# Reading a minibinder's interface with a winged helix-turn-helix regulator

The target, a bacterial winged helix-turn-helix transcriptional regulator: MKPKTTRRVGAECLGFTARLLSRVISAVYDDALAGVGLKVSQFSLLNAIANGEDPRPAELAKSLAMDESTLSRNVARMCARGWLRLEPGTEDRRSHQITVSEKGMGLLRRGYPAWQRAQGQVIKRLGPQGVTALKSVTRKLRASS

The starting binder, a 63-residue miniprotein: DLEELAKEGKVEEGFKKALEEFKKNPTAENILWLAYFITEIQPKAEPGSPELIAKAIEALDDD

A model of the two together, with the target as the first chain:
Amino acid sequence: MKPKTTRRVGAECLGFTARLLSRVISAVYDDALAGVGLKVSQFSLLNAIANGEDPRPAELAKSLAMDESTLSRNVARMCARGWLRLEPGTEDRRSHQITVSEKGMGLLRRGYPAWQRAQGQVIKRLGPQGVTALKSVTRKLRASS
Amino acid sequence: DLEELAKEGKVEEGFKKALEEFKKNPTAENILWLAYFITEIQPKAEPGSPELIAKAIEALDDD
Repeated sequence: MKPKTTRRVGAECLGFTARLLSRVISAVYDDALAGVGLKVSQFSLLNAIANGEDPRPAELAKSLAMDESTLSRNVARMCARGWLRLEPGTEDRRSHQITVSEKGMGLLRRGYPAWQRAQGQVIKRLGPQGVTALKSVTRKLRASS
Repeated sequence: DLEELAKEGKVEEGFKKALEEFKKNPTAENILWLAYFITEIQPKAEPGSPELIAKAIEALDDD
């Protein structure tokens, strides 16, 4: 592969840009949440489940645009920490349901002030145009079918 | 199998089996069964439960 081609890919790949953006933003939240013992991915998942209209893992993965196997691993790890519970479905025992434990709810409450500080920092750094663009592009790409 | 172990309330045996199946074939279904038995073993913790949970975490992290 020619050096010019590798430099073009490095400079132009939107997939790489999106991953870099995610890592930089997540680091701000992770730093703030470290004192509570959480990563932003865990805080967000606790919040999504606590707010959840559908506690089923497959539906949760779909709503979060996550691979099912990746979601399941995260759920299993959080169950091991006592933050989540997995219960059998009433209609189908393979239709598991996820709930946030009392310990998980406590972490969510304690993490909220740290999340707020990180949220404010990210908003300040992105500026109002950056925040609007980020939300708009995400909504547009998820609505594509 | 895992459904029958869960039905019979054999939580520790089910946990060990679920961990085994996950290591063989880490499908979403096998991972969720492991998560189920992780959940069940904690409320009824026995002397070996913290060690079993640690093994599950290690396996999930190594995958």

The site combines a target helix carrying S72, R73, A76, R77 and A80, a strand through R85 and L86, and a loop running from P88 to H96. The binder's helix 3 lies across all three, while helix 4 meets the target helix and helix 1 reaches the loop. Every structure and binding effect here is computed, and none is measured. Each mutant is built from, and compared with, the baseline, meaning the best design so far. Mutations always refer to the binder.

## The target's loop and strand

What is the verdict on E3A, A6G and K7L? Neutral: predicted binding is about unchanged, and the baseline stays. All three lie in helix 1. A3 gives up the salt bridge that E3 makes with the target's R94, G6 loses a faint contact with R93, and L7 rests against R93, which K7 only grazes. Either the salt bridge is worth little, as exposed ones often are, or the new packing offsets its loss.

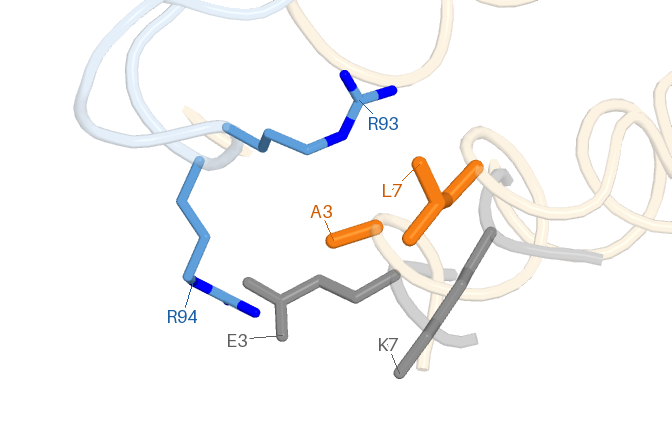
E3A and K7L near the target's R93 and R94, with old side chains in gray, new ones in orange and target residues in blue. The close-ups each come from a single predicted structure, whose polar contacts are dashed; some don't hold up in repeat predictions, and the text doesn't count them.

Do E29D, L32K and I38A help or harm? They harm predicted binding greatly and are dropped. No reliable bound structure emerges, so only the old contacts offer clues. In helix 3, E29 pairs with the target's R94, L32 nestles against P57, S72 and L86, and I38 covers C79 and A80. Putting a charged lysine in L32's largely nonpolar niche is a plausible cause, but the shorter side chains at 29 and 38 could also contribute.

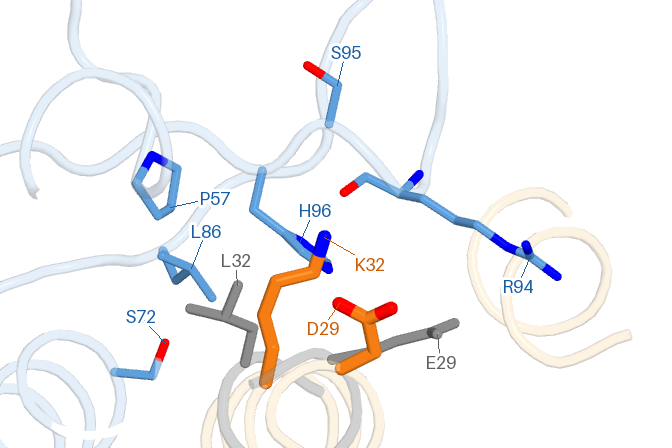
L32K and E29D, with the designs superimposed, beside the target's P57, S72, L86, R94 and H96.

How would E3R, K17L and A35G change the interaction? They are predicted to strengthen it, and this mutant becomes the baseline. R3 trades the salt bridge with the target's R94 for packing on that residue and hydrogen bonds to the backbone of G89 and R94. Arginine's long reach and several donors may suit this loop despite the like charge nearby. Position 17, in helix 2, has no lasting target contact either way, and G35 only skims A76, C79 and L86, where A35 sits against A76.

Elsewhere, W33 gains contact with the target's P88 and L60 a backbone hydrogen bond to R73, while I38 leaves C79 and T39 loses its contacts with R85 and L86. The gain cannot be assigned to any one mutation.

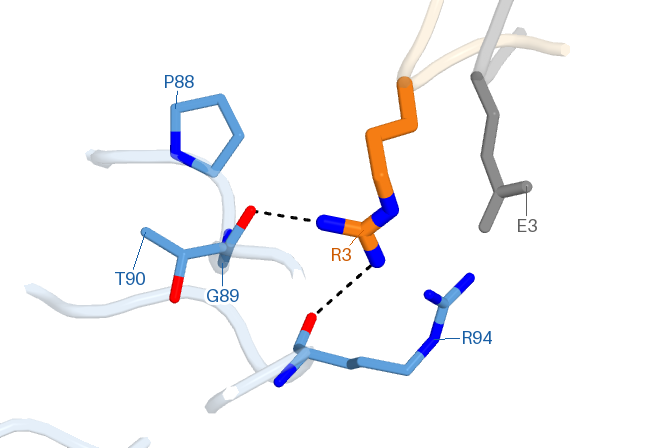
E3R beside the target's P88, G89, T90 and R94.

## The target's arginines

Does D61T leave binding intact? Yes, it is essentially untouched in the prediction, and the baseline keeps D61. This helix 4 aspartate forms a salt bridge with the target's R77, whereas threonine simply leans on the arginine. The charge pair therefore seems replaceable.

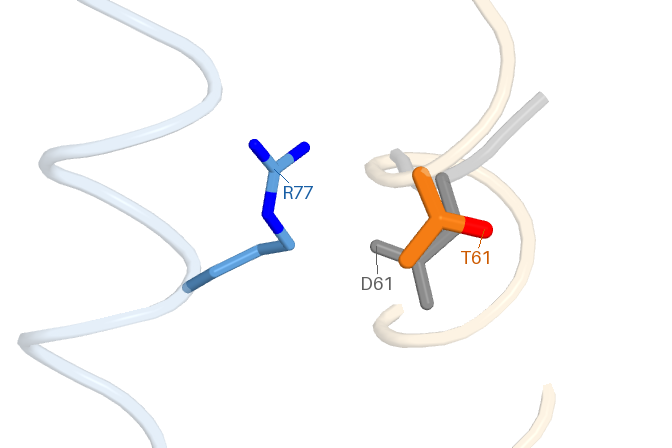
D61T beside the target's R77.

Does P43E gain or lose affinity? It gains predicted affinity and is carried forward. P43, in helix 3, makes no sustained target contact, but glutamate reaches R85 on the target's strand and forms a salt bridge. T39 also returns to R85, while L60 loses its backbone bond to R73. The new charge pair is the likely benefit, though removing a proline from a helix may help too.

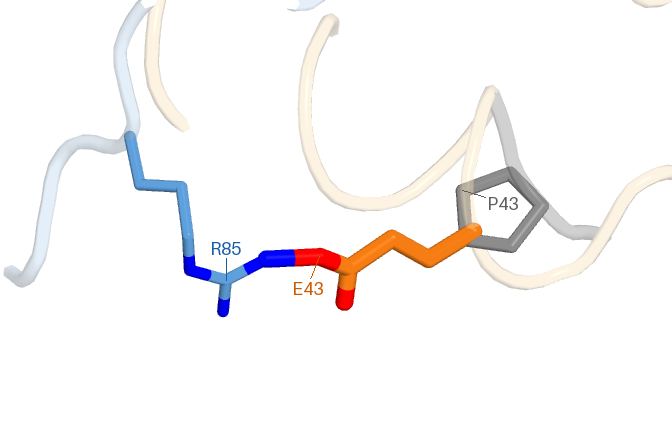
P43E, with the designs superimposed, beside the target's R85.

Do W33R, L60V and D63E make the binder stickier? No, it is predicted to be far less sticky, with no dependable bound arrangement, and the mutant is discarded. In the baseline, W33 lies against the target's P88 and H96, L60 covers A76 and R77, and the terminal D63 pairs with R73. Arginine replaces a broad aromatic face with a positive charge near an already basic site, and valine shortens a nonpolar contact. Either could be costly, and even the mild D63E cannot be cleared.

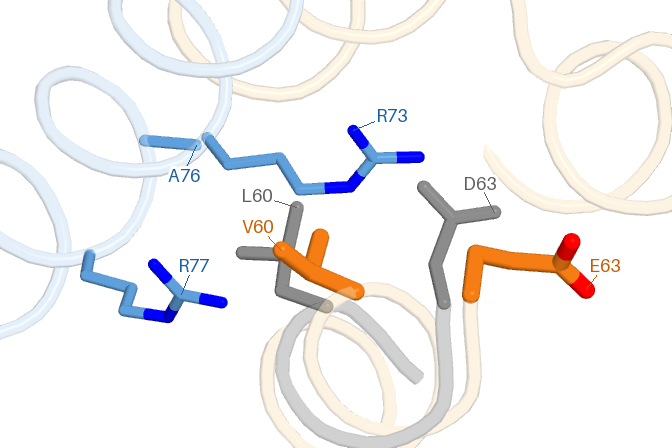
L60V and D63E near the target's R73, A76 and R77.

## The target helix from A76 to A80

What is the verdict on Q42I? Unfavourable, with weaker predicted binding, so Q42 stays. This helix 3 glutamine touches the target's A80 and hydrogen bonds to its backbone. Isoleucine preserves the touch but cannot make the bond, and T39 regaining its bond to L86 does not make up the difference. Backbone carbonyls at the end of a helix often lack partners, which probably makes a side-chain donor valuable here.

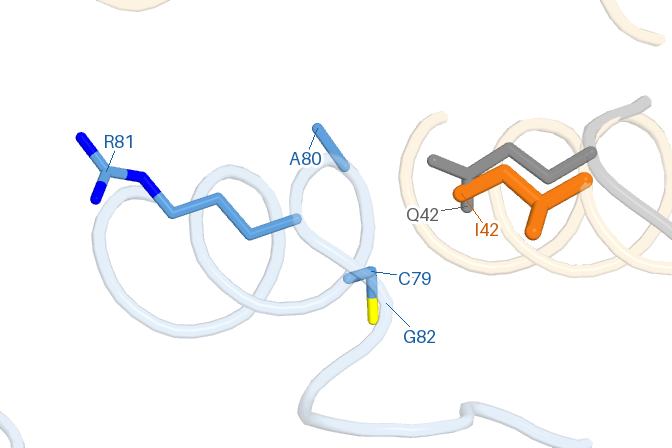
Q42I beside the target's C79, A80, R81 and G82.

Does L60M help or harm? It harms predicted binding and is not kept. Methionine retains leucine's packing on the target's A76 and R77, along with the backbone hydrogen bond to R77, so the contacts do not explain the loss. Leucine's branched, less flexible side chain may simply fit better.

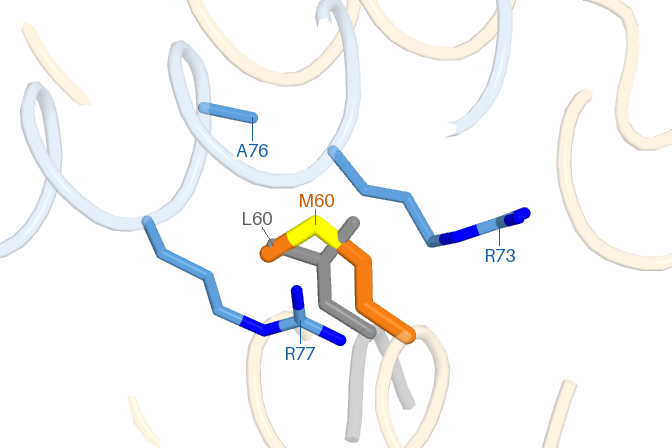
L60M beside the target's R73, A76 and R77.

How would K7Q, L32M and Q42D change the interaction? They are expected to weaken it severely, leaving no credible model of the complex, and the baseline stands. K7 only brushes the target's E91, but L32 is surrounded by P57, S72, L86 and H96, and Q42 bonds to the backbone of A80. Aspartate is shorter than glutamine and cannot normally donate to a carbonyl, consistent with the need suggested by Q42I. Methionine may also disturb the fit at 32, and these effects cannot be separated.

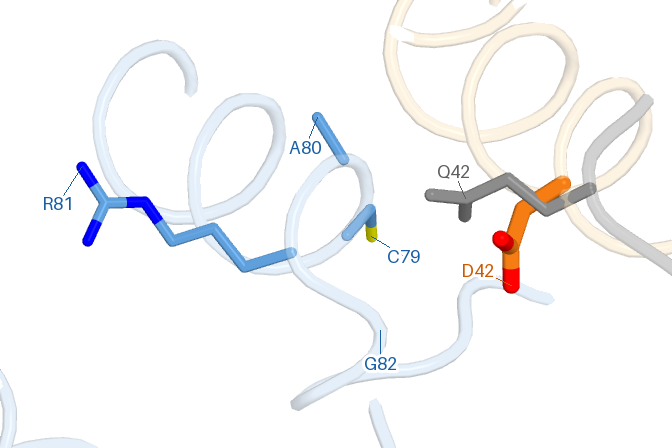
Q42D, with the designs superimposed, beside the target's C79, A80, R81 and G82.

Does L60E leave binding intact? No, it badly impairs predicted binding and is rejected. Glutamate might seem a natural partner for the target's R73 and R77, yet the mutant finds no convincing placement. L60 covers A76 and part of R77, and the likely lesson is that this patch needs a fitted nonpolar group, whatever charges surround it.

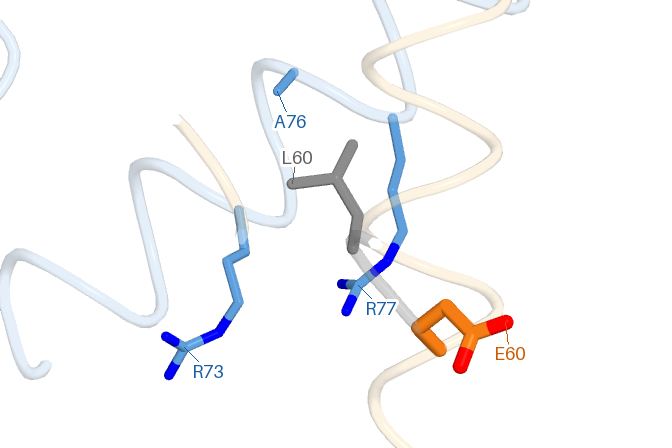
L60E, with the designs superimposed, beside the target's R73, A76 and R77.

## The target helix from E68 to R73

Does the mutant with R3A, I31A and L52R gain or lose affinity? It loses predicted affinity and is set aside. A3 forfeits the hydrogen bond to the target's G89 backbone and only grazes R93. A31, in helix 3, still meets S72 and R73 with a smaller side chain, and the binder's F22 comes into contact with R73. Position 52, in helix 4, stays clear of the target. The lost loop bond and reduced bulk at 31 are both candidates, as is an effect of R52 on the binder's fold.

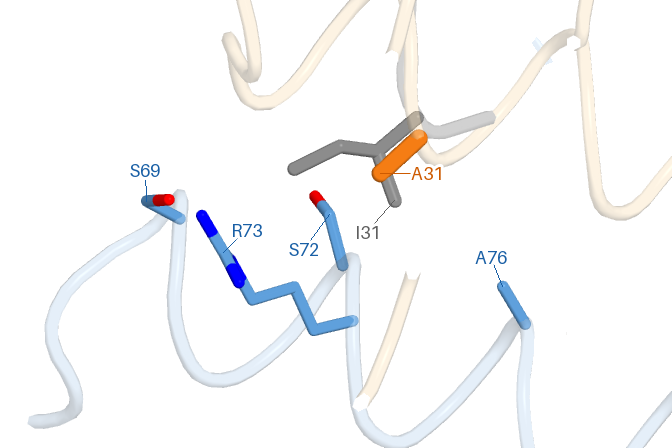
I31A beside the target's S69, S72, R73 and A76.

Do I31L, E43R and L60Y make the binder stickier? No, much less sticky by prediction, and none is retained. Without a trustworthy complex, the reasons are inferred from the baseline. E43R turns a salt bridge with the target's R85 into potential repulsion, L60Y puts a bulky ring where leucine fits against A76 and R77, and I31L changes the branching next to S72 and R73. Earlier single mutations make 43 and 60 the stronger suspects.

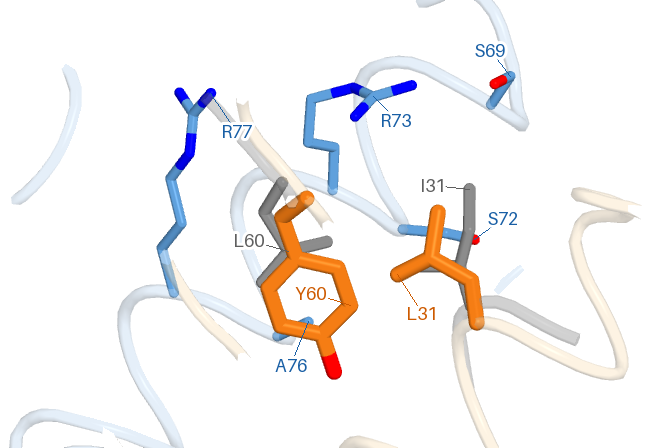
I31L and L60Y near the target's S69, S72, R73, A76 and R77.

What is the verdict on I31T? Favourable: predicted binding improves, and T31 enters the baseline. Threonine touches the target's S72 and R73 just as isoleucine does, so the contacts leave the gain unexplained. It keeps a branch near the backbone, which alanine and leucine lack, while being smaller and more polar than isoleucine. That may suit these polar neighbours, although no new hydrogen bond appears.

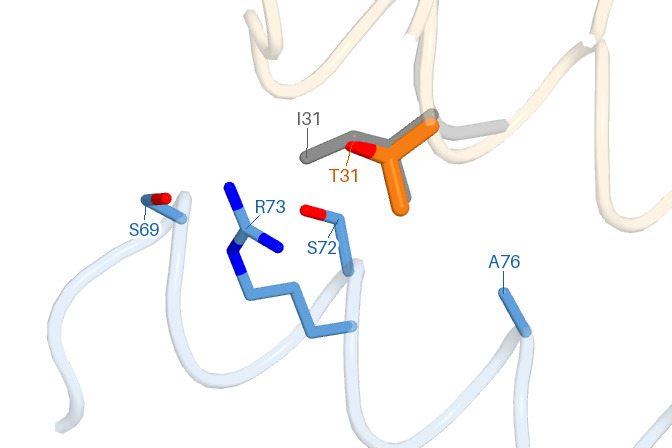
I31T beside the target's S69, S72, R73 and A76.

Do A28P, I57E and D63N help or harm? They help predicted binding, and all three are adopted. P28 keeps alanine's contact with the target's E68 and sits at the start of helix 3, where proline is usually well tolerated. E57, in helix 4, still lies against A80 and adds a salt bridge with R81. N63 gives up the salt bridge with R73 and now hardly reaches it. Meanwhile T39 recovers its hydrogen bond to the L86 backbone, and Q42 stops packing against A80. The R81 pairing is an attractive explanation, but no mutant isolates it.

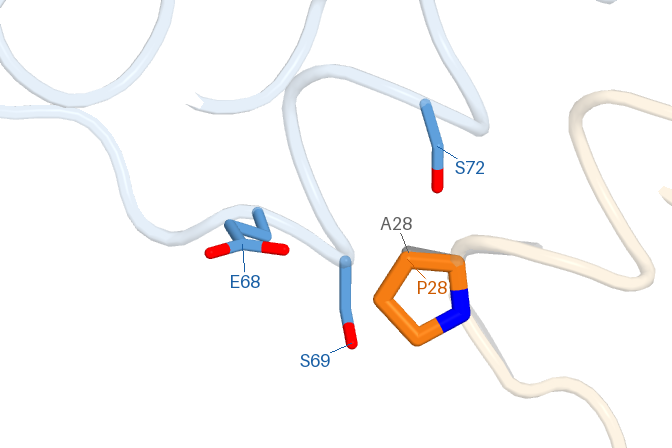
A28P beside the target's E68, S69 and S72.

## Helices 4 and 2 of the binder

How would L60E change the interaction on this baseline? It would again weaken it greatly, according to the prediction, so leucine stays. This time the modelled complex shows E60 scarcely reaching the target's R73 and R77, with the A76 packing and the backbone bond to R77 gone. Helix 3 is affected too: L32 picks up V75, but I38 loses C79, and T39 and Q42 lose their bonds to the backbones of L86 and C79. L60 thus appears to help seat the whole binder.

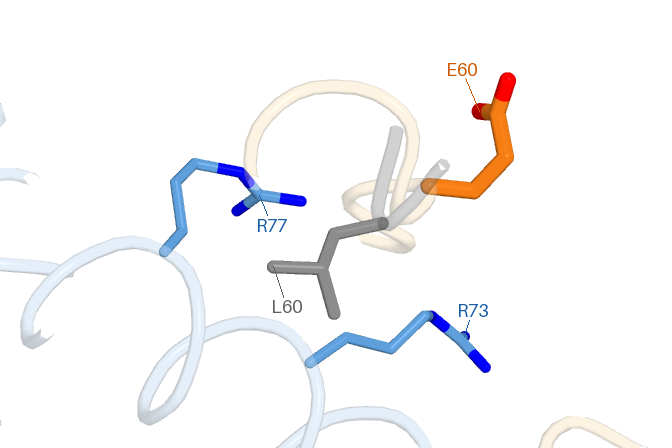
L60E, with the designs superimposed, beside the target's R73 and R77.

Does E12R leave binding intact? Yes, predicted binding is about the same, and the baseline keeps E12. Neither side chain at this helix 2 position holds a contact with the target, which probably explains why reversing the charge matters so little. Q42's hydrogen bond to the target's C79 backbone drops out at no evident cost.

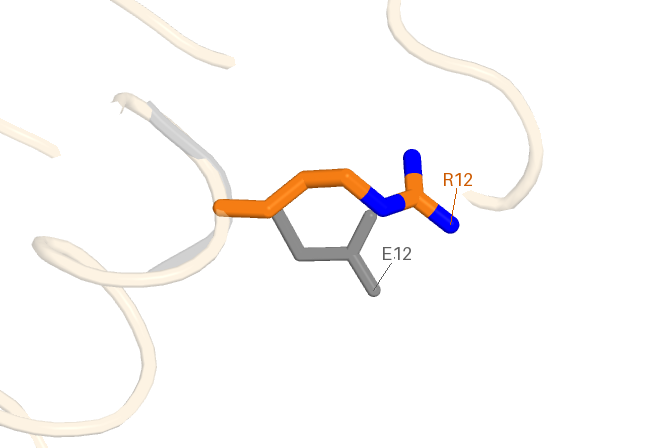
E12R, with no target residue close enough to be drawn.

## What the target wants

The best design carries E3R, K17L, A28P, I31T, A35G, P43E, I57E and D63N. It has a confidently modelled interface and is predicted to bind far better than the starting binder.

Its sequence: DLRELAKEGKVEEGFKLALEEFKKNPTPENTLWLGYFITEIQEKAEPGSPELIAKAEEALDDN

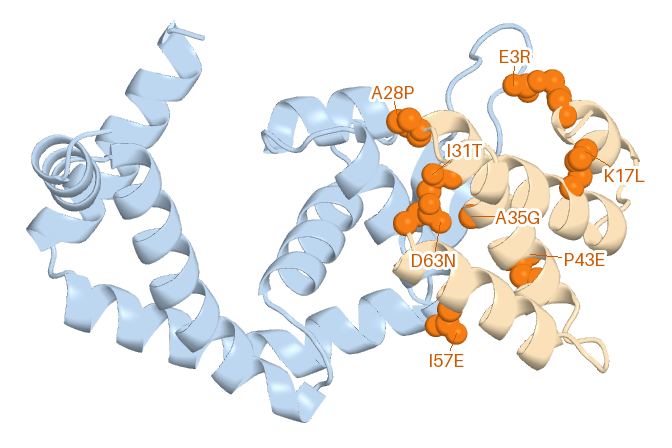
The final complex, with the target in pale blue, the binder in pale orange and the side chains that differ from the start as orange spheres.

The predictions favour a nonpolar centre bordered by well-placed polar groups. Leucine at binder position 60, against the target's A76 and R77, is the clearest preference. L32, W33, Y36 and I38 supply further packing on the target's strand, loop and helix, though none is tested alone. Threonine is preferred to isoleucine at 31, beside the target's S72 and R73, and glutamine at 42 offers a donor to the backbone of C79 and A80.

At the border, the predictions favour glutamate at 43, facing the target's R85. E57 facing R81 and R3 reaching the G89 backbone also belong to improved mutants, but share the credit with other mutations. The salt bridges from 61 and 63 appear dispensable.

The changes to avoid are replacing L60, even with methionine and especially with glutamate, and removing the donor at 42. Substituting L32 or W33, or placing a positive charge at 43, also looks risky, on evidence from combined mutations. On this arginine-rich surface, an acidic residue seems to pay off where it adds a partner without giving up nonpolar packing.